A binder for the DUF1330 domain-containing protein faces a largely helical site where hydrophobic and aromatic side chains lie among charged ones. Covering the nonpolar surface releases water, but burying a neighboring charge without a partner is costly.

Target sequence: MEIFSLLFRHELDYTMSKYHYPKGDKGLSTYMIGEVNVNEPEKYKNYITEVPKISAKFGAKYLVRGGDITIHEGSWKPRRVVVIEFPNRKAAMDFYNGSEYAPWKKIRGKYTDSKIIFVDGV

Starting minibinder, 64 residues: SMTVEEQVKALIEELREQGHEEIYYIFSGAVYEADEEDEEEAEELLEEMLADIKKALRFLAAMQ

The two are predicted to dock like this:
Amino acid sequence: MEIFSLLFRHELDYTMSKYHYPKGDKGLSTYMIGEVNVNEPEKYKNYITEVPKISAKFGAKYLVRGGDITIHEGSWKPRRVVVIEFPNRKAAMDFYNGSEYAPWKKIRGKYTDSKIIFVDGV
Amino acid sequence: SMTVEEQVKALIEELREQGHEEIYYIFSGAVYEADEEDEEEAEELLEEMLADIKKALRFLAAMQ
């Protein structure tokens, strides 16, 4: 029962986030796009399981989470890409700069070589 | 029978009766904001809200 309770907590948090972080007047989402080259997979795996739970409180929806990559052009050779949709820039920044994510941000910095940007969609 | 708004308000009251005051206030505010829109937009917002409140009640019940 506790496993189902944690699953339902995640779903509830995401559902409620739609009302904490409504889309703006123009409906523009903000996307966190990360190249996250993991150097210590065993030490990083708790980040992978726990951060989505935290980000859900901010309306995060994972669109890409380490899916297969085909490199067609250029010198960019990412090993892992993450794309997270947030309902607006405030939600994305509240997550990224918030106290709940802060210790996990340090873990990502320690065990990965990562490049992260935030970009508004259409 | 009941309008979408009446159904929403009834389920919001159920949240309060179950002791989920923070969630109650969030949805109550959302109803107020929906009522600020024109009739067509308000109806669409209330339909989505009705579905979300039903989900919230189901998730809360499953977590007990």

All structures and mutational effects described here are computed rather than measured. Each variant is compared with its parent, the best design up to that point, and every mutation is in the binder.

## Variant 1: F59L

The F59L variant is predicted to bind the target better than the starting design, which cannot be placed reliably on the target. L59, in binder helix 3, packs against target F8, E11 and L12. Leucine may fit this mostly hydrophobic patch more easily than a bulky, rigid ring. F59L is carried forward.

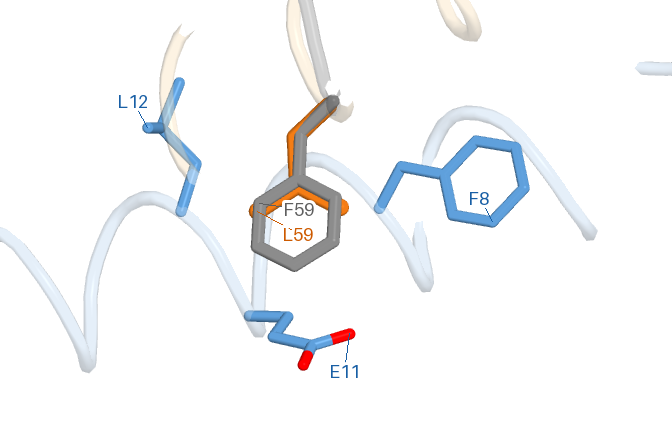
F59L with target F8, E11 and L12, the old binder laid onto the new pose; in close-ups, the old side chain is gray, the new one orange and target residues blue. Each close-up shows one of several predicted models, with close polar atoms joined by dashes; the description keeps to bonds found in a majority of the models.

## Variant 2: K55L

Bearing K55L, the binder has about the same predicted affinity. In helix 3, binder K55 forms a salt bridge with target E11 and a hydrogen bond to target T15, whereas leucine only grazes both. The polar contacts may gain little once their loss of hydration is paid for. Lysine is retained.

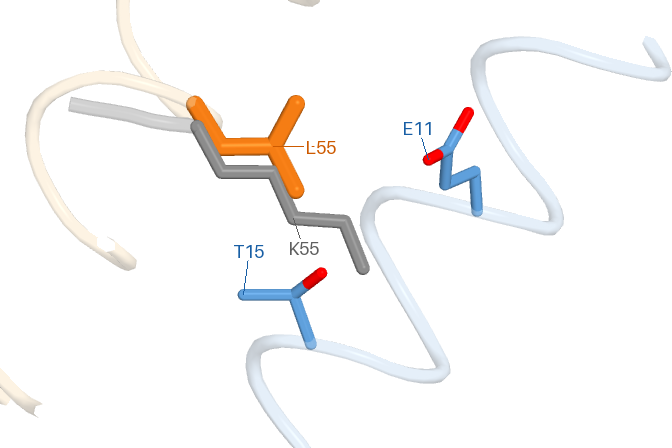
K55L beside target E11 and T15.

## Variant 3: I26N

Given I26N, the variant is expected to roughly equal the parent in binding. I26, in binder helix 2, rests on target M16, Y19 and H20. With asparagine the pose shifts, and the residue packs against target M16, Y19, Y21 and P22 while hydrogen bonding to the backbone of H20 and Y21. These bonds may offset the loss of a hydrophobic side chain. The parent stands.

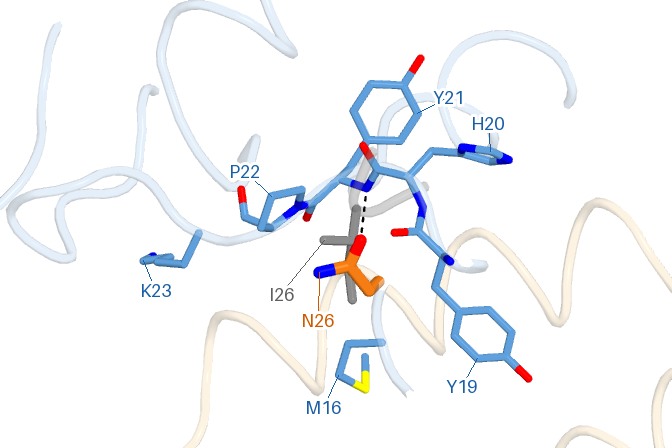
I26N with target M16 and the stretch from Y19 to K23.

## Variant 4: S28M

S28M seems to matter little for predicted binding. Binder S28, in helix 2, lies at the edge of contact with target A56, K57 and G59. Methionine also reaches target F58, and binder Y24 gains a hydrogen bond to the backbone of target A56. The longer side chain still only skims the surface, which may explain the lack of benefit. S28M is not kept.

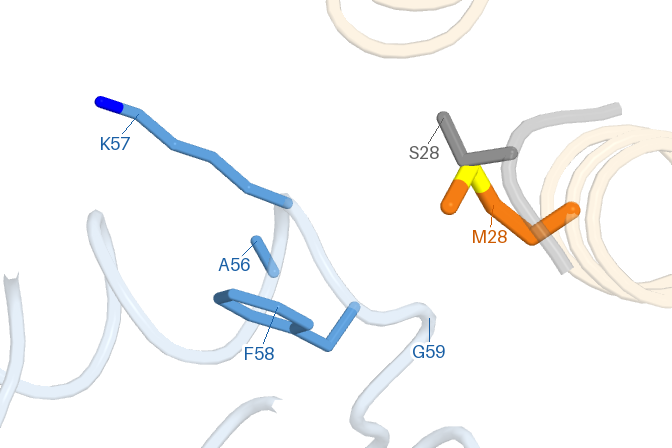
S28M near target A56, K57, F58 and G59.

## Variant 5: Y24F

Predicted affinity for the Y24F variant stays about the same. Either ring at this helix 2 position lies against target A56, and phenylalanine also meets target K57. The tyrosine hydroxyl appears dispensable, but removing it brings no clear gain, so tyrosine stays.

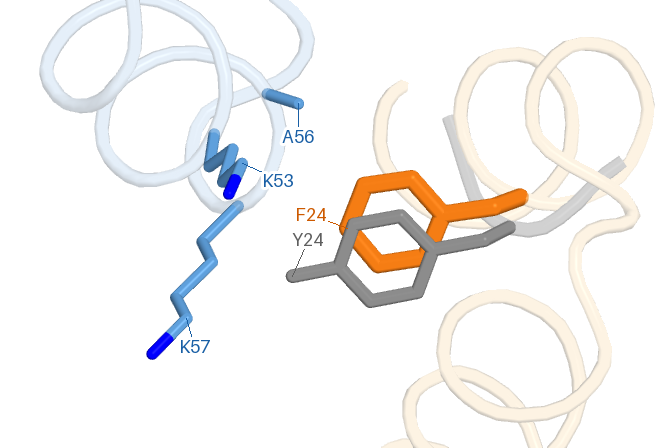
Y24F with target K53, A56 and K57.

## Variant 6: Y25I

The Y25I variant is predicted to bind far worse. Binder Y25, in helix 2, only brushes target G59, yet the variant has no dependable pose. So slight a contact does not explain the loss, although a β-branched side chain may suit this helical position poorly. The mutation is dropped.

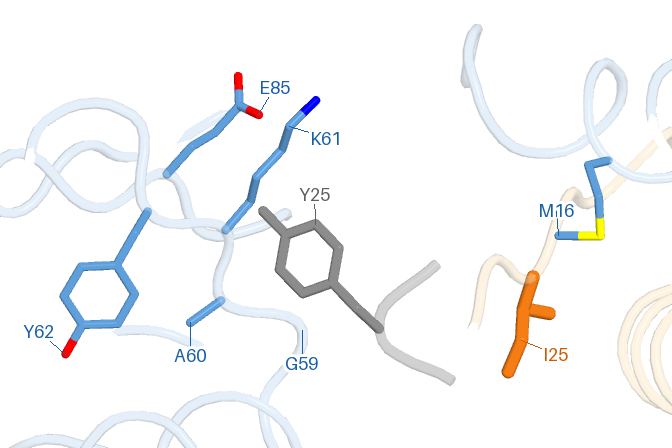
Y25I laid onto the parent's pose, with target M16, G59, A60, K61, Y62 and E85.

## Variant 7: E33R

Bearing E33R, the binder is predicted to bind more strongly. Both glutamate and arginine at this helix 2 position pack against target P22 and P87, so the contacts do not explain the gain. The reversed charge or the longer reach could contribute. E33R joins F59L in the parent.

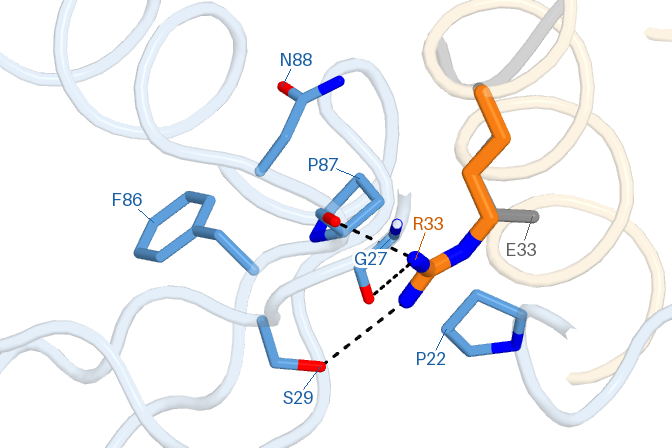
E33R among target P22, G27, S29, F86, P87 and N88.

## Variant 8: Y25W

Given Y25W, the variant is expected to fall short of the parent in binding. Binder Y25 now rests on target A56, G59 and K61, while tryptophan lies on target K53, A56 and K57. Binder Y24 loses target A56, and binder Y32 loses a backbone hydrogen bond to target N88 and its packing against target K90. Binder E36 gains a salt bridge with target K90 but approaches the like-charged target D94. The larger ring seems to force an unfavorable exchange of contacts and is not adopted.

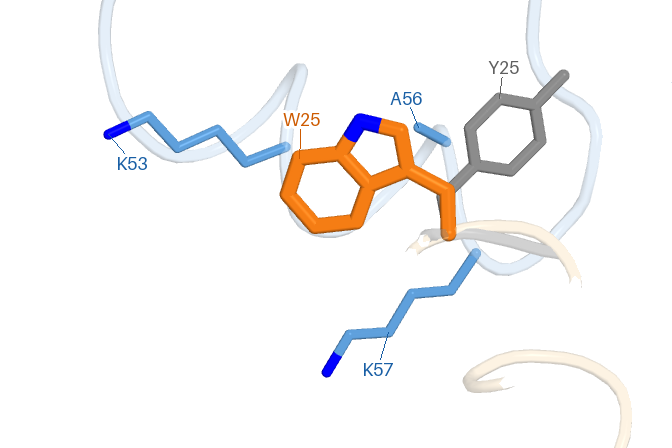
Y25W with target K53, A56 and K57, the parent superposed on the new pose.

## Variant 9: I26N

In the parent that carries R33, I26N seems to hurt predicted binding severely. Binder I26 still packs against target M16, Y19 and H20, but this time asparagine leaves no reliable pose. The shifted arrangement of variant 3 may no longer be available, which suggests that tolerance of a mutation depends on the rest of the sequence. Isoleucine stays.

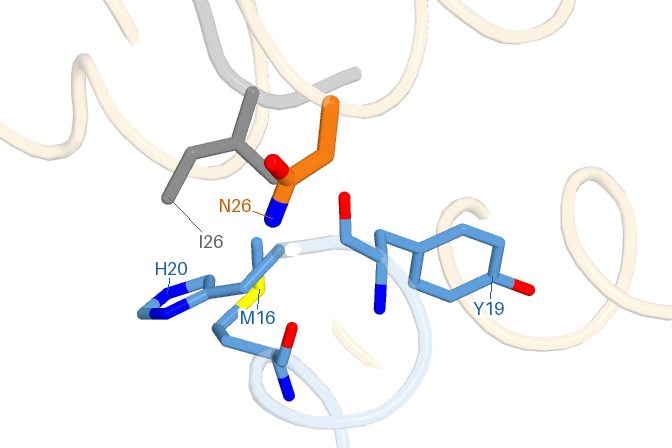
I26N laid onto the parent's pose, with target M16, Y19 and H20.

## Variant 10: S28W

Predicted affinity for the S28W variant goes up sharply. Binder S28 contacts target K57, whereas tryptophan packs against target K53 and the pose shifts. Binder Y25 moves from target A56 and G59 to target P52 and K53, binder Y32 gains target K53, and binder Y24 leaves target A56.

Aromatic rings thus gather around a target lysine, whose long aliphatic stem is a good packing partner for them. The gain plausibly reflects this whole rearrangement. S28W is carried forward.

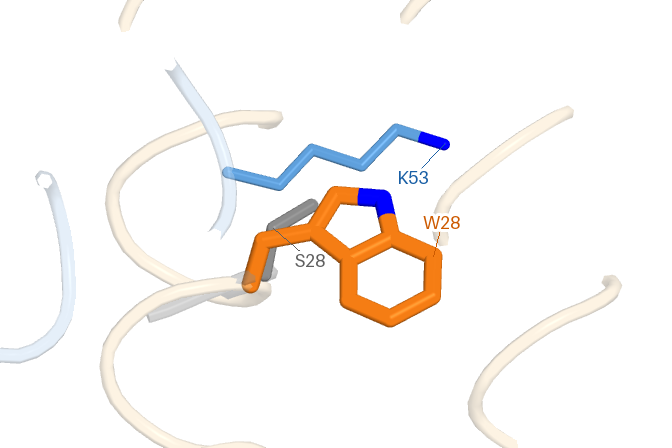
S28W with target K53, the parent superposed on the new pose.

## Variant 11: M63W

The M63W variant is predicted to bind worse. Near the end of helix 3, binder M63 lies against target F8 and R9. Tryptophan keeps both and adds target L12, so lost contacts cannot account for the decline. Flexible methionine may simply fit better than a rigid indole, and it is retained.

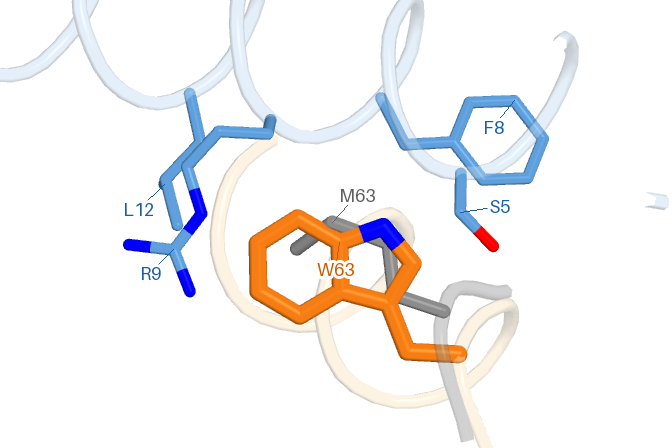
M63W beside target S5, F8, R9 and L12.

## Variant 12: F27E

Bearing F27E, the binder is predicted to bind far less strongly. Binder F27, in helix 2, packs against target M16 and Y19, and with glutamate no well-defined complex emerges. A carboxylate is probably costly to bury here and cannot replace the ring's nonpolar surface. The parent is unchanged.

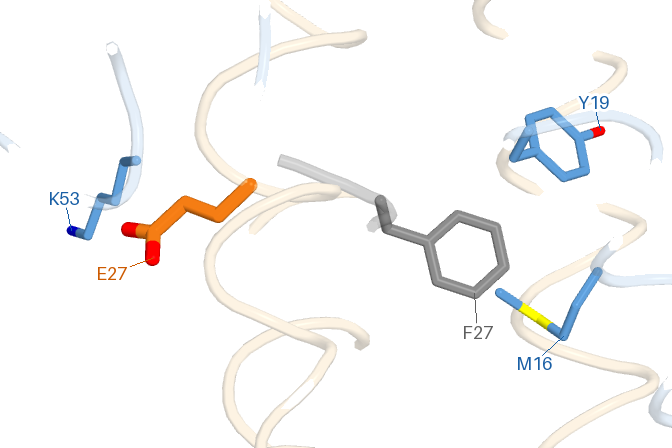
F27E laid onto the parent's pose, with target M16, Y19 and K53.

## Variant 13: F27Y

Given F27Y, the variant is expected to fall far short of the parent in binding. Tyrosine adds only a hydroxyl to the ring that meets target M16 and Y19, yet the binder can no longer be placed with confidence. Together with F27E, this suggests a snug environment intolerant of polar groups. Phenylalanine stays.

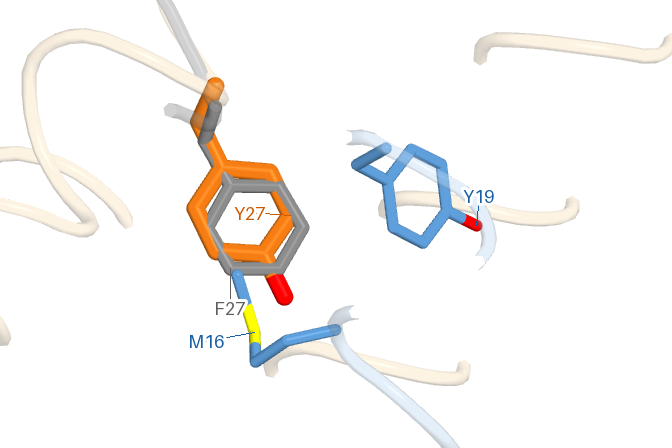
F27Y overlaid on the parent's pose, with target M16 and Y19.

## Variant 14: M49Y

M49Y seems to hurt predicted binding greatly. Binder M49 reaches target Y19 from helix 3, and the variant lacks a reliable pose. Binder I26, F27 and A30 also surround that target tyrosine, so there may be no room for another ring. The mutation is discarded.

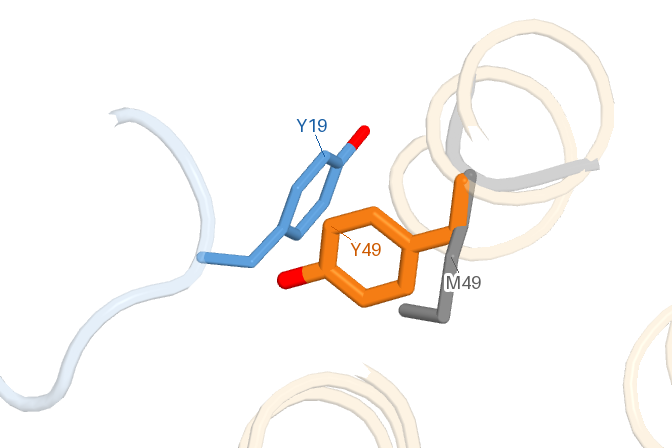
M49Y laid onto the parent's pose, with target Y19.

## Variant 15: A30N

Predicted affinity for the A30N variant goes down steeply. Binder A30, in helix 2, sits against target Y19. Asparagine keeps this contact and adds a hydrogen bond to the same residue's backbone, but binder I26 loses target H20. The extra bulk probably disturbs a close fit by more than the hydrogen bond repays. Alanine is kept.

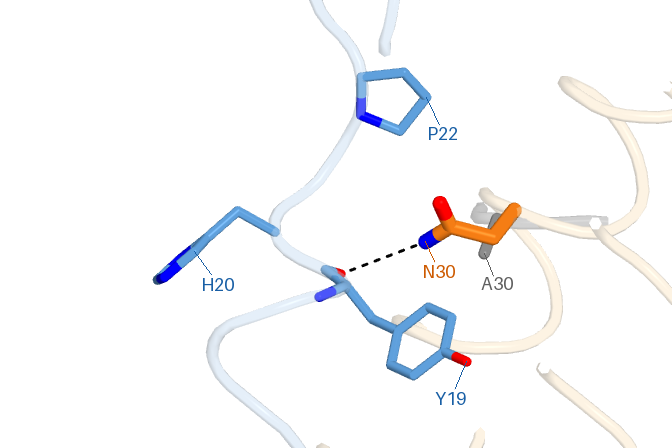
A30N with target Y19, H20 and P22, the parent superposed on the new pose.

## Variant 16: K55R

The K55R variant is predicted to bind worse. Binder K55 packs against target E11 and forms a salt bridge with it, while arginine, despite its positive charge, makes only glancing contact with target E11 and T15. Leucine loses the same bridge without penalty in an earlier parent, so that loss alone is an incomplete explanation. Arginine's bulk or the changed pose may matter. Lysine remains.

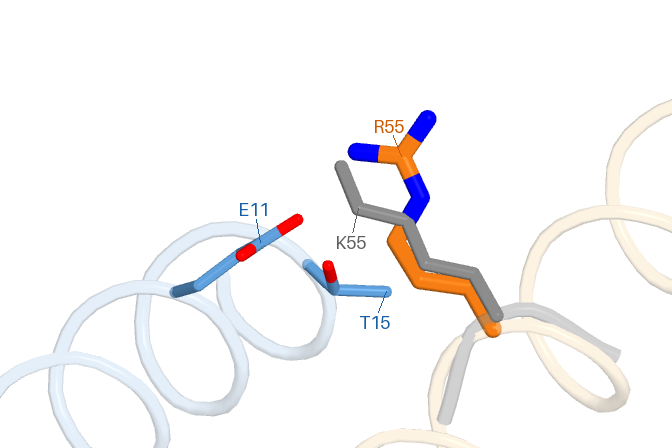
K55R beside target E11 and T15.

## Variant 17: Y32A

Bearing Y32A, the binder is expected to bind much less strongly. From helix 2, binder Y32 spans target K53, I54 and K57, of which alanine reaches only K57. The ring's coverage of the isoleucine and the lysine stems appears important, and tyrosine is retained.

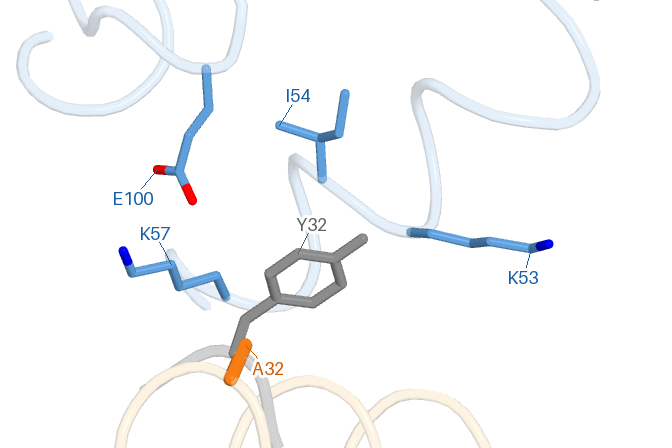
Y32A with target K53, I54, K57 and E100.

## Variant 18: D52S

Given D52S, the variant is expected to fall far below the parent in binding. Binder D52, in helix 3, packs against target T15 and Y19, forms a salt bridge with target K18 and hydrogen bonds to target Y19. With serine there is no dependable pose, probably because a short, neutral side chain cannot serve both polar partners. Aspartate stays.

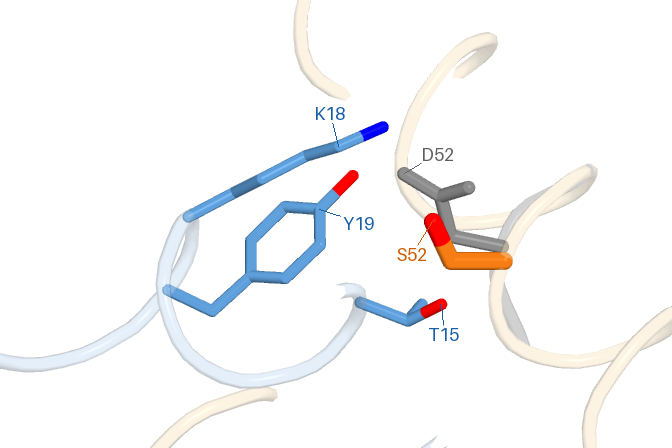
D52S laid onto the parent's pose, with target T15, K18 and Y19.

## Variant 19: W28L

W28L seems to hurt predicted binding badly. Leucine still contacts target K53, as tryptophan does, but binder Y25 loses target K53, binder Y32 loses target I54, and binder R33 loses its hydrogen bond to the backbone of target A56. The broad indole may support a pose that leucine, like serine and methionine earlier, does not. The mutation is not kept.

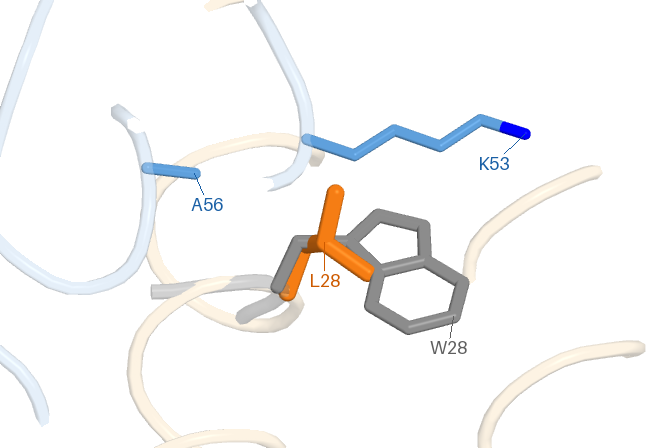
W28L with target K53 and A56.

## Final design

The best design is variant 10, which combines F59L, E33R and S28W. It is predicted to bind far better than the starting design, and its interface is modelled with confidence.

Final sequence: SMTVEEQVKALIEELREQGHEEIYYIFWGAVYRADEEDEEEAEELLEEMLADIKKALRLLAAMQ

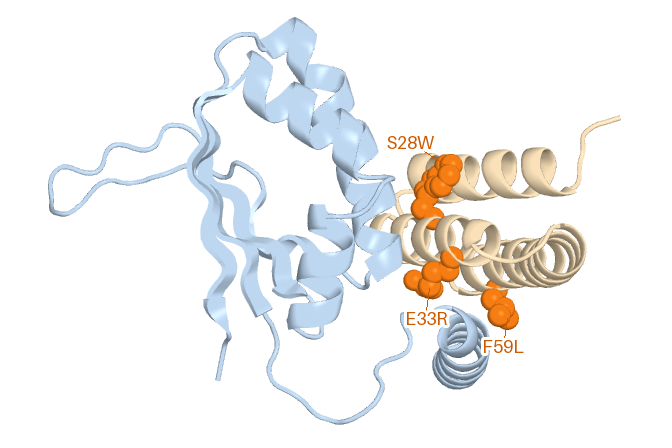
The whole final complex, with the target pale blue, the binder pale orange and side chains that differ from the start as orange spheres.

## What the predictions favor

Around target M16 and Y19, the predictions favor a close nonpolar fit, supplied by binder I26, F27, a small A30 and a flexible M49. Beside it they favor a carboxylate at binder position 52, which engages target K18 and Y19. Binder E48 also pairs with target K18, though its contribution is untested. Near target F8, leucine at binder position 59 and methionine at 63 are preferred to the aromatic residues tried.

Around target K53, large rings are favored: binder Y25, W28 and Y32. Arginine is preferred to glutamate at binder position 33, and in the final model it hydrogen bonds to the backbone of target Y19, A56 and K57, linking the two parts of the site.

The predictions argue against polar groups at binder position 27, asparagine at 26 once R33 is present, added bulk at 30, 49 or 63, smaller side chains at 28, 32 or 52, and isoleucine or tryptophan at 25. Even conservative mutations call for caution, since both F27Y and K55R lower predicted affinity.